The binder covers a helical surface of the bacterial damage-inducible protein DinB, where acidic and basic side chains surround a few small or aromatic residues. It is a nanobody, a single antibody domain with loops called CDR1, CDR2 and CDR3.

The target's sequence: MNLHELQTLVDYHYWARDRLLDAVERLSPEQLTRDLGNSFPSIRDTLVHLYGAERIWCARWEAVEAPPRPDPGAFADLAAIRRAWSDLEGKVRAVLDRLGEGGLTRSIAYRTMDGTPASQPFWQMLQHVVNHGSYHRGQVTTMLRQLGAAPARSMDLIAFYRERAA

The starting binder: QVQLQESGGGLVQPGGSLRLSCAASGSDVSIYYSGWYRQPPGKQREWVATISITGLIVYADSVKGRFAISRDNAKNTVYLQMNDLKPEDTAVYYCNAYYNYRRSWGQGTQVTVSS

Here is the predicted structure of the unmutated complex.
């Protein structure tokens, strides 16, 4: 996977995030935090998990100590989540720009959350972040339906590519 | 759509300075990320510096301490201050910006560092 393809995948990741967040923005504060009995109980819990996982990966790419998992309760509202995620997006894009074409296939050493040493090519780690995003965006889509809320606009990867071709 | 126009290039002696400007125009201009790239003669385009919407700044190792990227949101303009210029900095300099999850490029401005 080359630099342009990875940059496009990152563009997709944040395009899909923002489409989902636009749908979530229409919820009341009670709906955002309602326990719906999923892996992460509420939409807020799921979004904060997704943000937090991406933040940990970014710390690994920056070769800094990974921060602790964020507390969902520390985010007063969706606007707070959007602000934190916009800052993180800046860091993710800067990592990709810094590594450039030559850095995509180089392995980055890190430790898993249980302390096990691991190593992966950067492009695989970034692909995982995008794939992990799609997994949890699907869970949030289901929670929107459980709440009887309007769905997000399509977040299909092919829909993104079609828009870029138009 | 965002349209980008670079300016401020020119001929300069080694050790000199130049300031590049990148003006953005278009409806709905919320520039998400901005950066500078350069294409040296006969080489591929390479990244120089990035400034994010939140003000995070990152530089290529080859320009750290010599170049400074900045942004004036009121003028919708991104700058690259280039100090202590070297012959290897000779290139066409391009700015880019992300808008609506799409990258836009300027047409470029020539910088020539010649002894």
């Amino acid at each position: 996977m080359n630099l342009h393809e990875l940059q496009t995948l990152v563009d997709y990741h944040y395009w899909a995030r923002d489409r989902l967040l636009d749908a979530v923005e229409r919820l009341s504060p009670e709906q955002l935090t309602r326990d719906l009995g999923n892996s992460f109980p509420s939409i807020r819990d799921t979004l904060v998990h997704l943000y937090g996982a991406e933040r940990i990966w970014c710390a690994r790419w920056e070769a800094v100590e990974a921060p602790p998992r964020p507390d969902p309760g520390a985010f007063a509202d969706l606007a707070a989540i959007r602000r934190a995620w916009s800052d993180l997006e800046g860091k993710v894009r800067a990592v990709l720009d810094r590594l450039g074409e030559g850095g995509l296939t180089r392995s980055i050493a890190y430790r898993t959350m249980d302390g096990t040493p691991a190593s992966q090519p950067f492009w695989q780690m970034l692909q995982h972040v995008v794939n992990h995003g799609s997994y949890h965006r699907g869970q949030v889509t289901t929670m929107l339906r459980q709440l009887g809320a309007a769905p997000a606009r399509s977040m299909d990867l092919i829909a993104f590519y079609r828009e870029r071709a138009a | 759509q965002v349209q980008l126009q670079e300016s401020g290039g020119g001929l300069v002696q080694p050790g000199g300075s130049l300031r590049l400007s990148c003006a953005a125009s278009g409806s709905d201009v919320s520039i998400y990320y901005s950066g500078w790239y350069r294409q040296p003669p006969g080489k591929q385009r390479e990244w120089v510096a990035t400034i994010s919407i939140t003000g995070l700044i990152v530089y290529a190792d080859s320009v750290k301490g010599r170049f400074a990227i900045s942004r004036d949101n009121a003028k919708n303009t991104v700058y690259l201050q280039m100090n202590d210029l070297k012959p290897e900095d000779t290139a066409v300099y391009y700015c880019n910006a992300y808008y609506n999850y799409r990258r836009s490029w300027g047409q470029g401005t020539q910088v020539t560092v010649s002894s």

Numbering runs sequentially along each chain, not by an antibody scheme. All structures and effects on binding here come from computation rather than experiment. Each trial makes one substitution in the best design so far and is compared with that design.

## Trial 1: position 102

Is the binder predicted to attach better after changing Arg102 to Glu? No, less well. This CDR3 arginine lies against the target's Arg164 and hydrogen-bonds to its backbone. Reversing the charge might seem to relieve repulsion, but the variant cannot be placed reliably, so the original contacts may matter more.

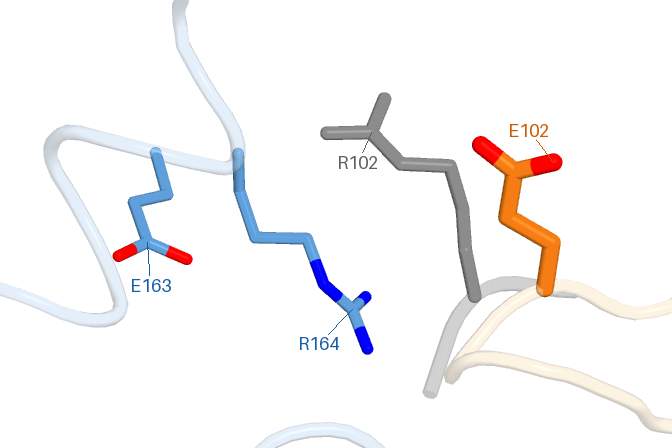
Arg102 to Glu near the target's Glu163 and Arg164, with the old side chain gray, the new one orange and target residues blue. These views use one predicted model apiece and draw its polar contacts as dashes; the text goes by what most predictions agree on, which may be fewer bonds.

## Trial 2: position 98

Does Tyr98 to Lys gain or lose predicted affinity? It loses affinity. The CDR3 tyrosine rests against the target's Arg93, while the lysine variant finds no convincing fit. Replacing a ring with a positive charge beside an arginine is probably unfavorable.

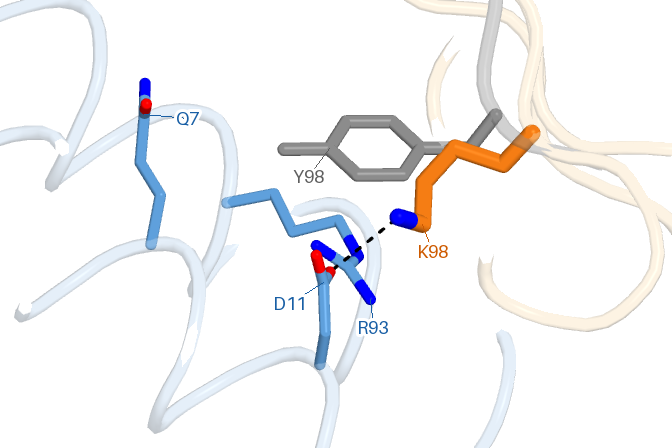
Tyr98 to Lys, with the target's Gln7, Asp11 and Arg93.

## Trial 3: position 103

Does Arg103 to Ser improve modelled binding? No, it makes it worse. Arg103, in CDR3, forms a salt bridge with the target's Asp97. Short, neutral serine cannot reproduce that pairing, and the variant's placement is uncertain.

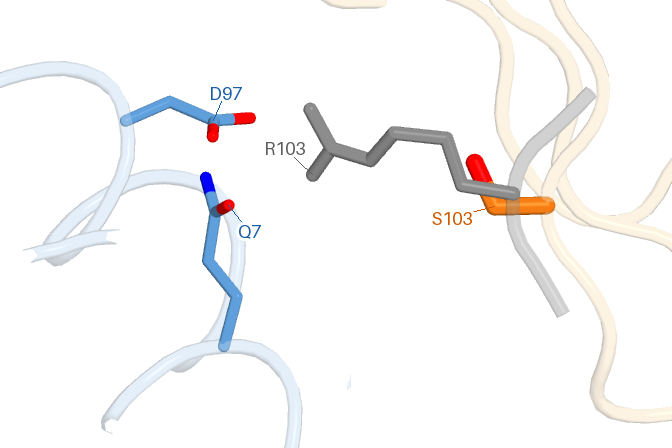
Arg103 to Ser, laid onto the earlier pose, with the target's Gln7 and Asp97.

## Trial 4: position 58

What should we expect from Val58 to Leu? Stronger predicted binding, so leucine is carried forward. Valine, in CDR2, sits against the target's Ala94, whereas leucine only grazes Gly90, Lys91 and Ala94. Such light contacts do not explain the gain.

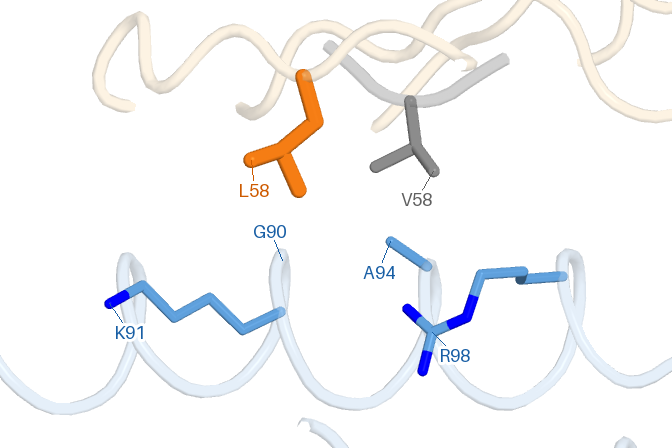
Val58 to Leu, with the target's Gly90, Lys91, Ala94 and Arg98.

## Trial 5: position 33

How would you characterize Tyr33 to Asn? It is unfavorable: computed binding suffers. The CDR1 tyrosine covers the target's Gly90 and Arg93, and with asparagine no dependable arrangement emerges. Glycine leaves the helix surface open, and a ring may cover it better than a small amide.

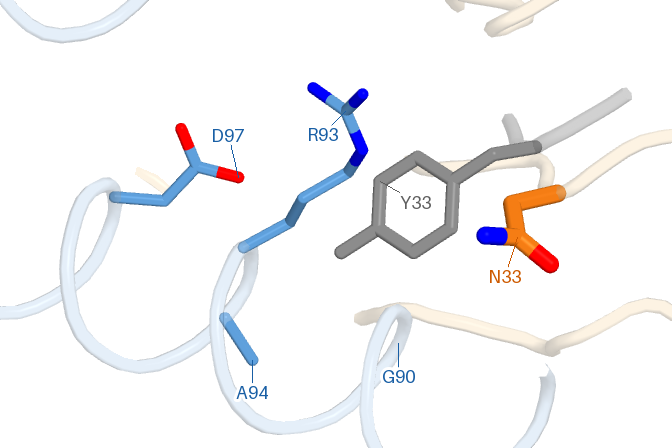
Tyr33 to Asn, with the target's Gly90, Arg93, Ala94 and Asp97.

## Trial 6: position 53

Does changing Ile53 to Tyr help the binder attach? No, predicted binding is about as before, and isoleucine stays. In CDR2, isoleucine just brushes the target's Ser86. Tyrosine presses against Ser86 and Glu89 and hydrogen-bonds to the latter, yet the added contact brings no clear benefit.

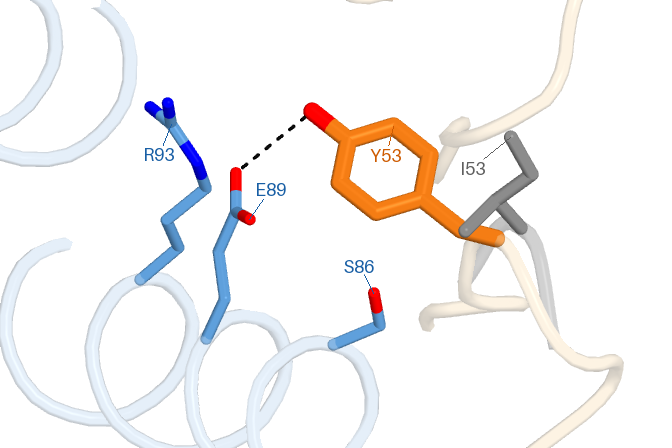
Ile53 to Tyr, with the target's Ser86, Glu89 and Arg93.

## Trial 7: position 101

Is affinity gained or lost with Tyr101 to Val? A great deal is predicted to be lost. This CDR3 tyrosine nestles against the target's Tyr14, Trp15 and Asp18, hydrogen-bonding to the aspartate. Valine has neither ring nor hydroxyl, and its complex cannot be modelled with confidence.

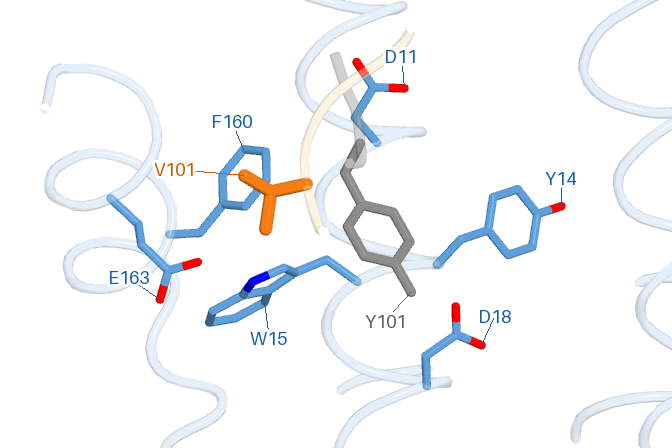
Tyr101 to Val, with target residues including Tyr14, Trp15 and Asp18.

## Trial 8: position 103

Does Arg103 to Trp improve binding? No, the prediction is far worse. Like serine, tryptophan cannot form the salt bridge to the target's Asp97, and it leaves the binder's position unresolved. Its rigid bulk may account for the larger penalty.

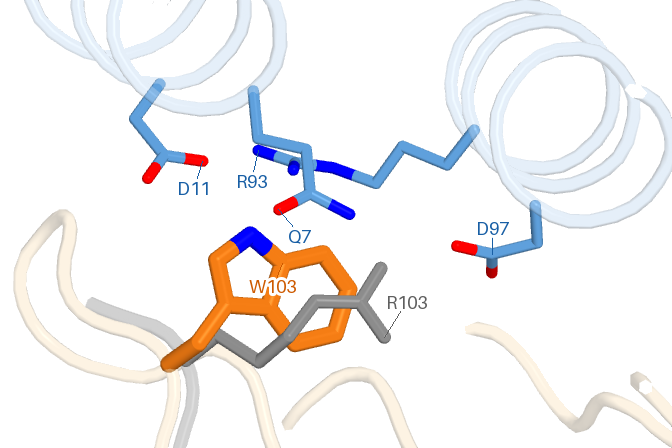
Arg103 to Trp, laid onto the earlier pose, with the target's Gln7, Asp11, Arg93 and Asp97.

## Trial 9: position 33

What is the expected effect of Tyr33 to His? It should enhance binding, and histidine joins Leu58 in the best design so far. The smaller ring still covers the target's Gly90 and Arg93. Nearby, the binder's Thr50 gains a hydrogen bond to Asp97, Leu58 settles against Ala94, and Thr54 replaces Leu56 against Asp87. The benefit may come from letting these neighbors fit better.

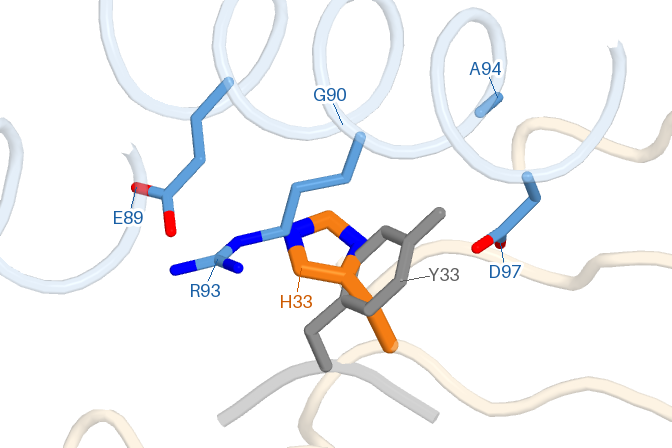
Tyr33 to His, with target residues including Gly90, Arg93 and Asp97.

## Trial 10: position 33

How would you rate His33 to Ser? It is strongly unfavorable for modelled binding. Histidine's contacts with the target's Gly90 and Arg93 vanish, and serine makes no lasting ones. Other contacts appear elsewhere, but the binder loses hydrogen bonds from Thr50 to Asp97 and from Tyr101's backbone to Arg164. As with asparagine, the missing ring seems costly.

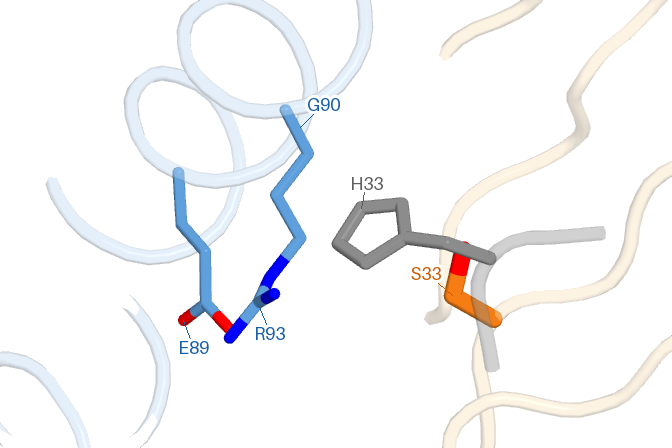
His33 to Ser, with the target's Glu89, Gly90 and Arg93.

## Trial 11: position 101

Will the binder hold on better after changing Tyr101 to Leu? No, it is predicted to attach far less well. Leucine is larger than valine but also yields no trustworthy placement. Hydrophobic bulk apparently cannot replace tyrosine's fit against the target's Tyr14 and Trp15 and its bond to Asp18.

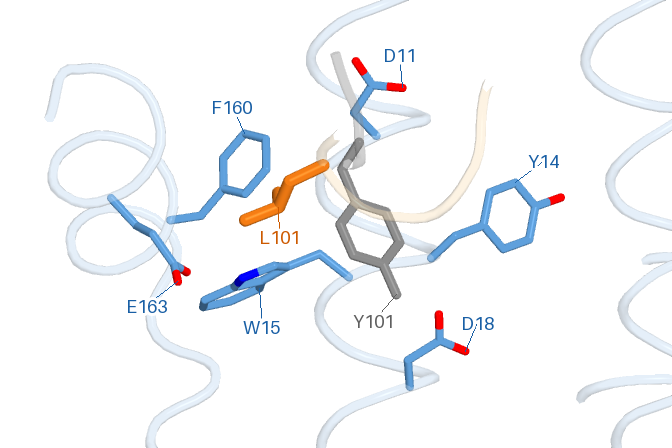
Tyr101 to Leu, with target residues including Tyr14, Trp15 and Asp18.

## Trial 12: position 53

Does Ile53 to Asn gain or lose affinity? It gains a great deal of predicted affinity, and asparagine is carried forward. Where isoleucine only skims the target's Ser86, asparagine hydrogen-bonds to both its side chain and its backbone. Since tyrosine brings no gain, a compact, well-placed polar group seems more useful here than size.

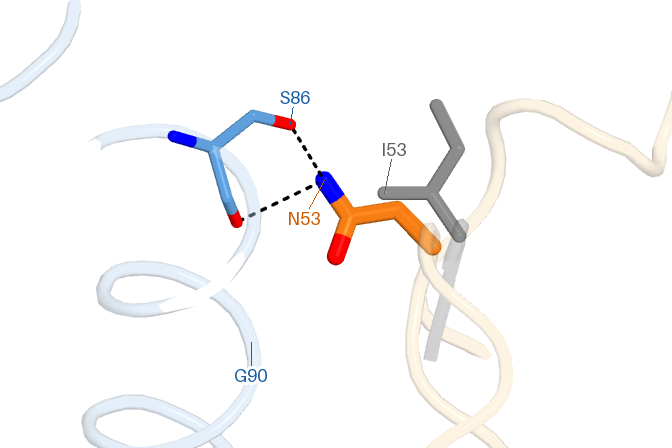
Ile53 to Asn, with the target's Ser86 and Gly90.

## Trial 13: position 101

Does Tyr101 to Gly improve computed binding? No, it makes it much worse. Tyrosine's packing and hydrogen bonds give way to faint contacts with the target's Asp11, Trp15, Phe160 and Arg164. The binder shifts, and its His33 loses Arg93, Ala94 and Asp97, suggesting that Tyr101 helps position the whole interface.

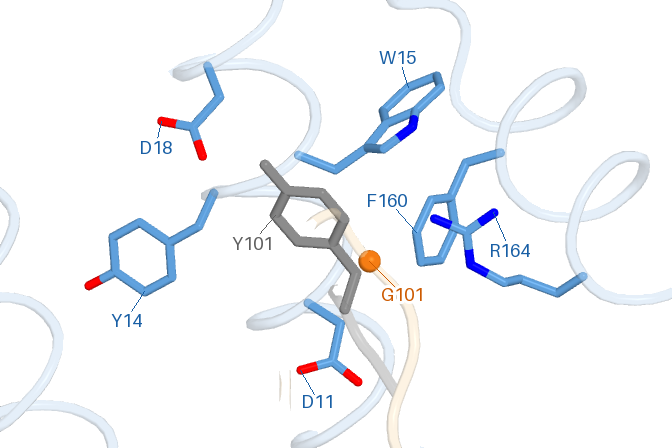
Tyr101 to Gly, with target residues including Tyr14, Trp15, Asp18 and Arg164.

## Trial 14: position 33

What should His33 to Tyr do? It is expected to diminish binding greatly. Histidine now lies against the target's Arg93 and Ala94 and hydrogen-bonds to Asp97. Tyrosine keeps the Arg93 and Asp97 interactions, reaches Gly90 and bonds to Ala94's backbone, but the binder's Asn53 loses its bond to Ser86's backbone. The larger ring may prevent asparagine from seating properly.

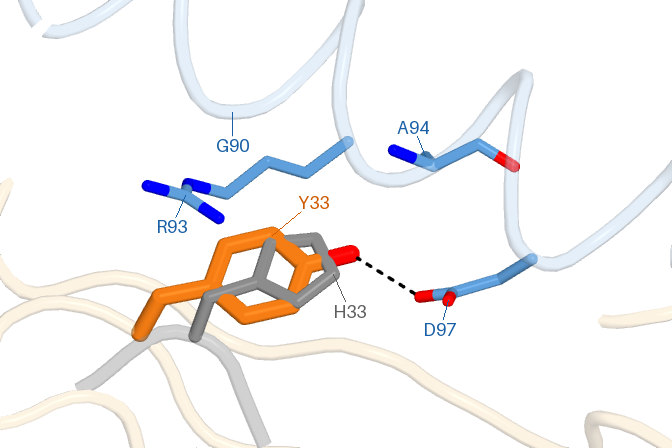
His33 to Tyr, with the target's Gly90, Arg93, Ala94 and Asp97.

## Trial 15: position 28

How would you describe Asp28 to Val? It is roughly neutral for predicted binding, so aspartate stays. Neither residue at this CDR1 position stays in contact with the target. The binder's Arg103 trades its Asp97 salt bridge for contact with Gln7, so that bridge alone may not explain arginine's value.

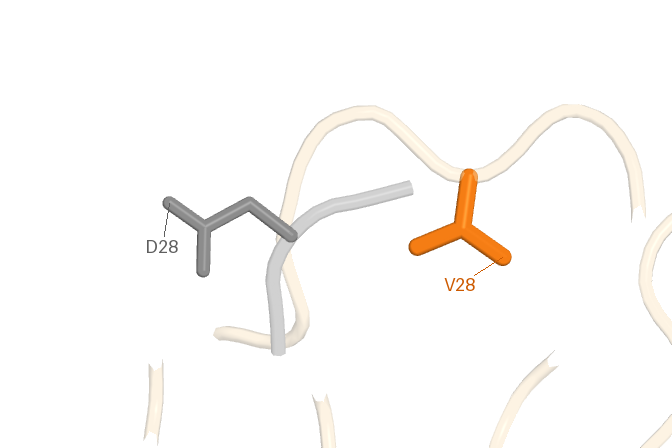
Asp28 to Val, with the old binder laid onto the new pose and no target residue close enough to draw.

## What the target wants

The best design overall combines Tyr33 to His, Ile53 to Asn and Val58 to Leu. It is predicted to bind far better than the starting design, with moderate confidence in the modelled interface.

Its sequence: QVQLQESGGGLVQPGGSLRLSCAASGSDVSIYHSGWYRQPPGKQREWVATISNTGLILYADSVKGRFAISRDNAKNTVYLQMNDLKPEDTAVYYCNAYYNYRRSWGQGTQVTVSS

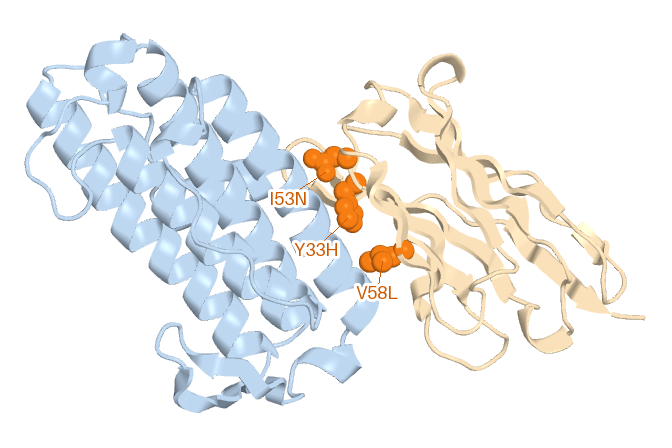
The final complex, with the target pale blue, the binder pale orange and the side chains that differ from the start as orange spheres.

In CDR3, the predictions favor Tyr101, with its ring against the target's Tyr14 and Trp15 and its hydroxyl available to Asp18. They also favor Tyr98 against Arg93, Arg102 beside Arg164, and Arg103 near Asp97. The target's Asp97 is a hub, accepting hydrogen bonds from the binder's His33, Thr50 and framework Tyr37, while framework Trp47 lies against it.

Elsewhere, the predictions favor a compact ring, histidine, at binder position 33 and a short amide, asparagine, at 53 to bond with the target's Ser86. Leucine is preferred to valine at 58, for unclear reasons. They argue against aliphatic residues or glycine at 101, lysine at 98, glutamate at 102, and serine or tryptophan at 103. At 33, they disfavor both small ringless side chains and the larger tyrosine.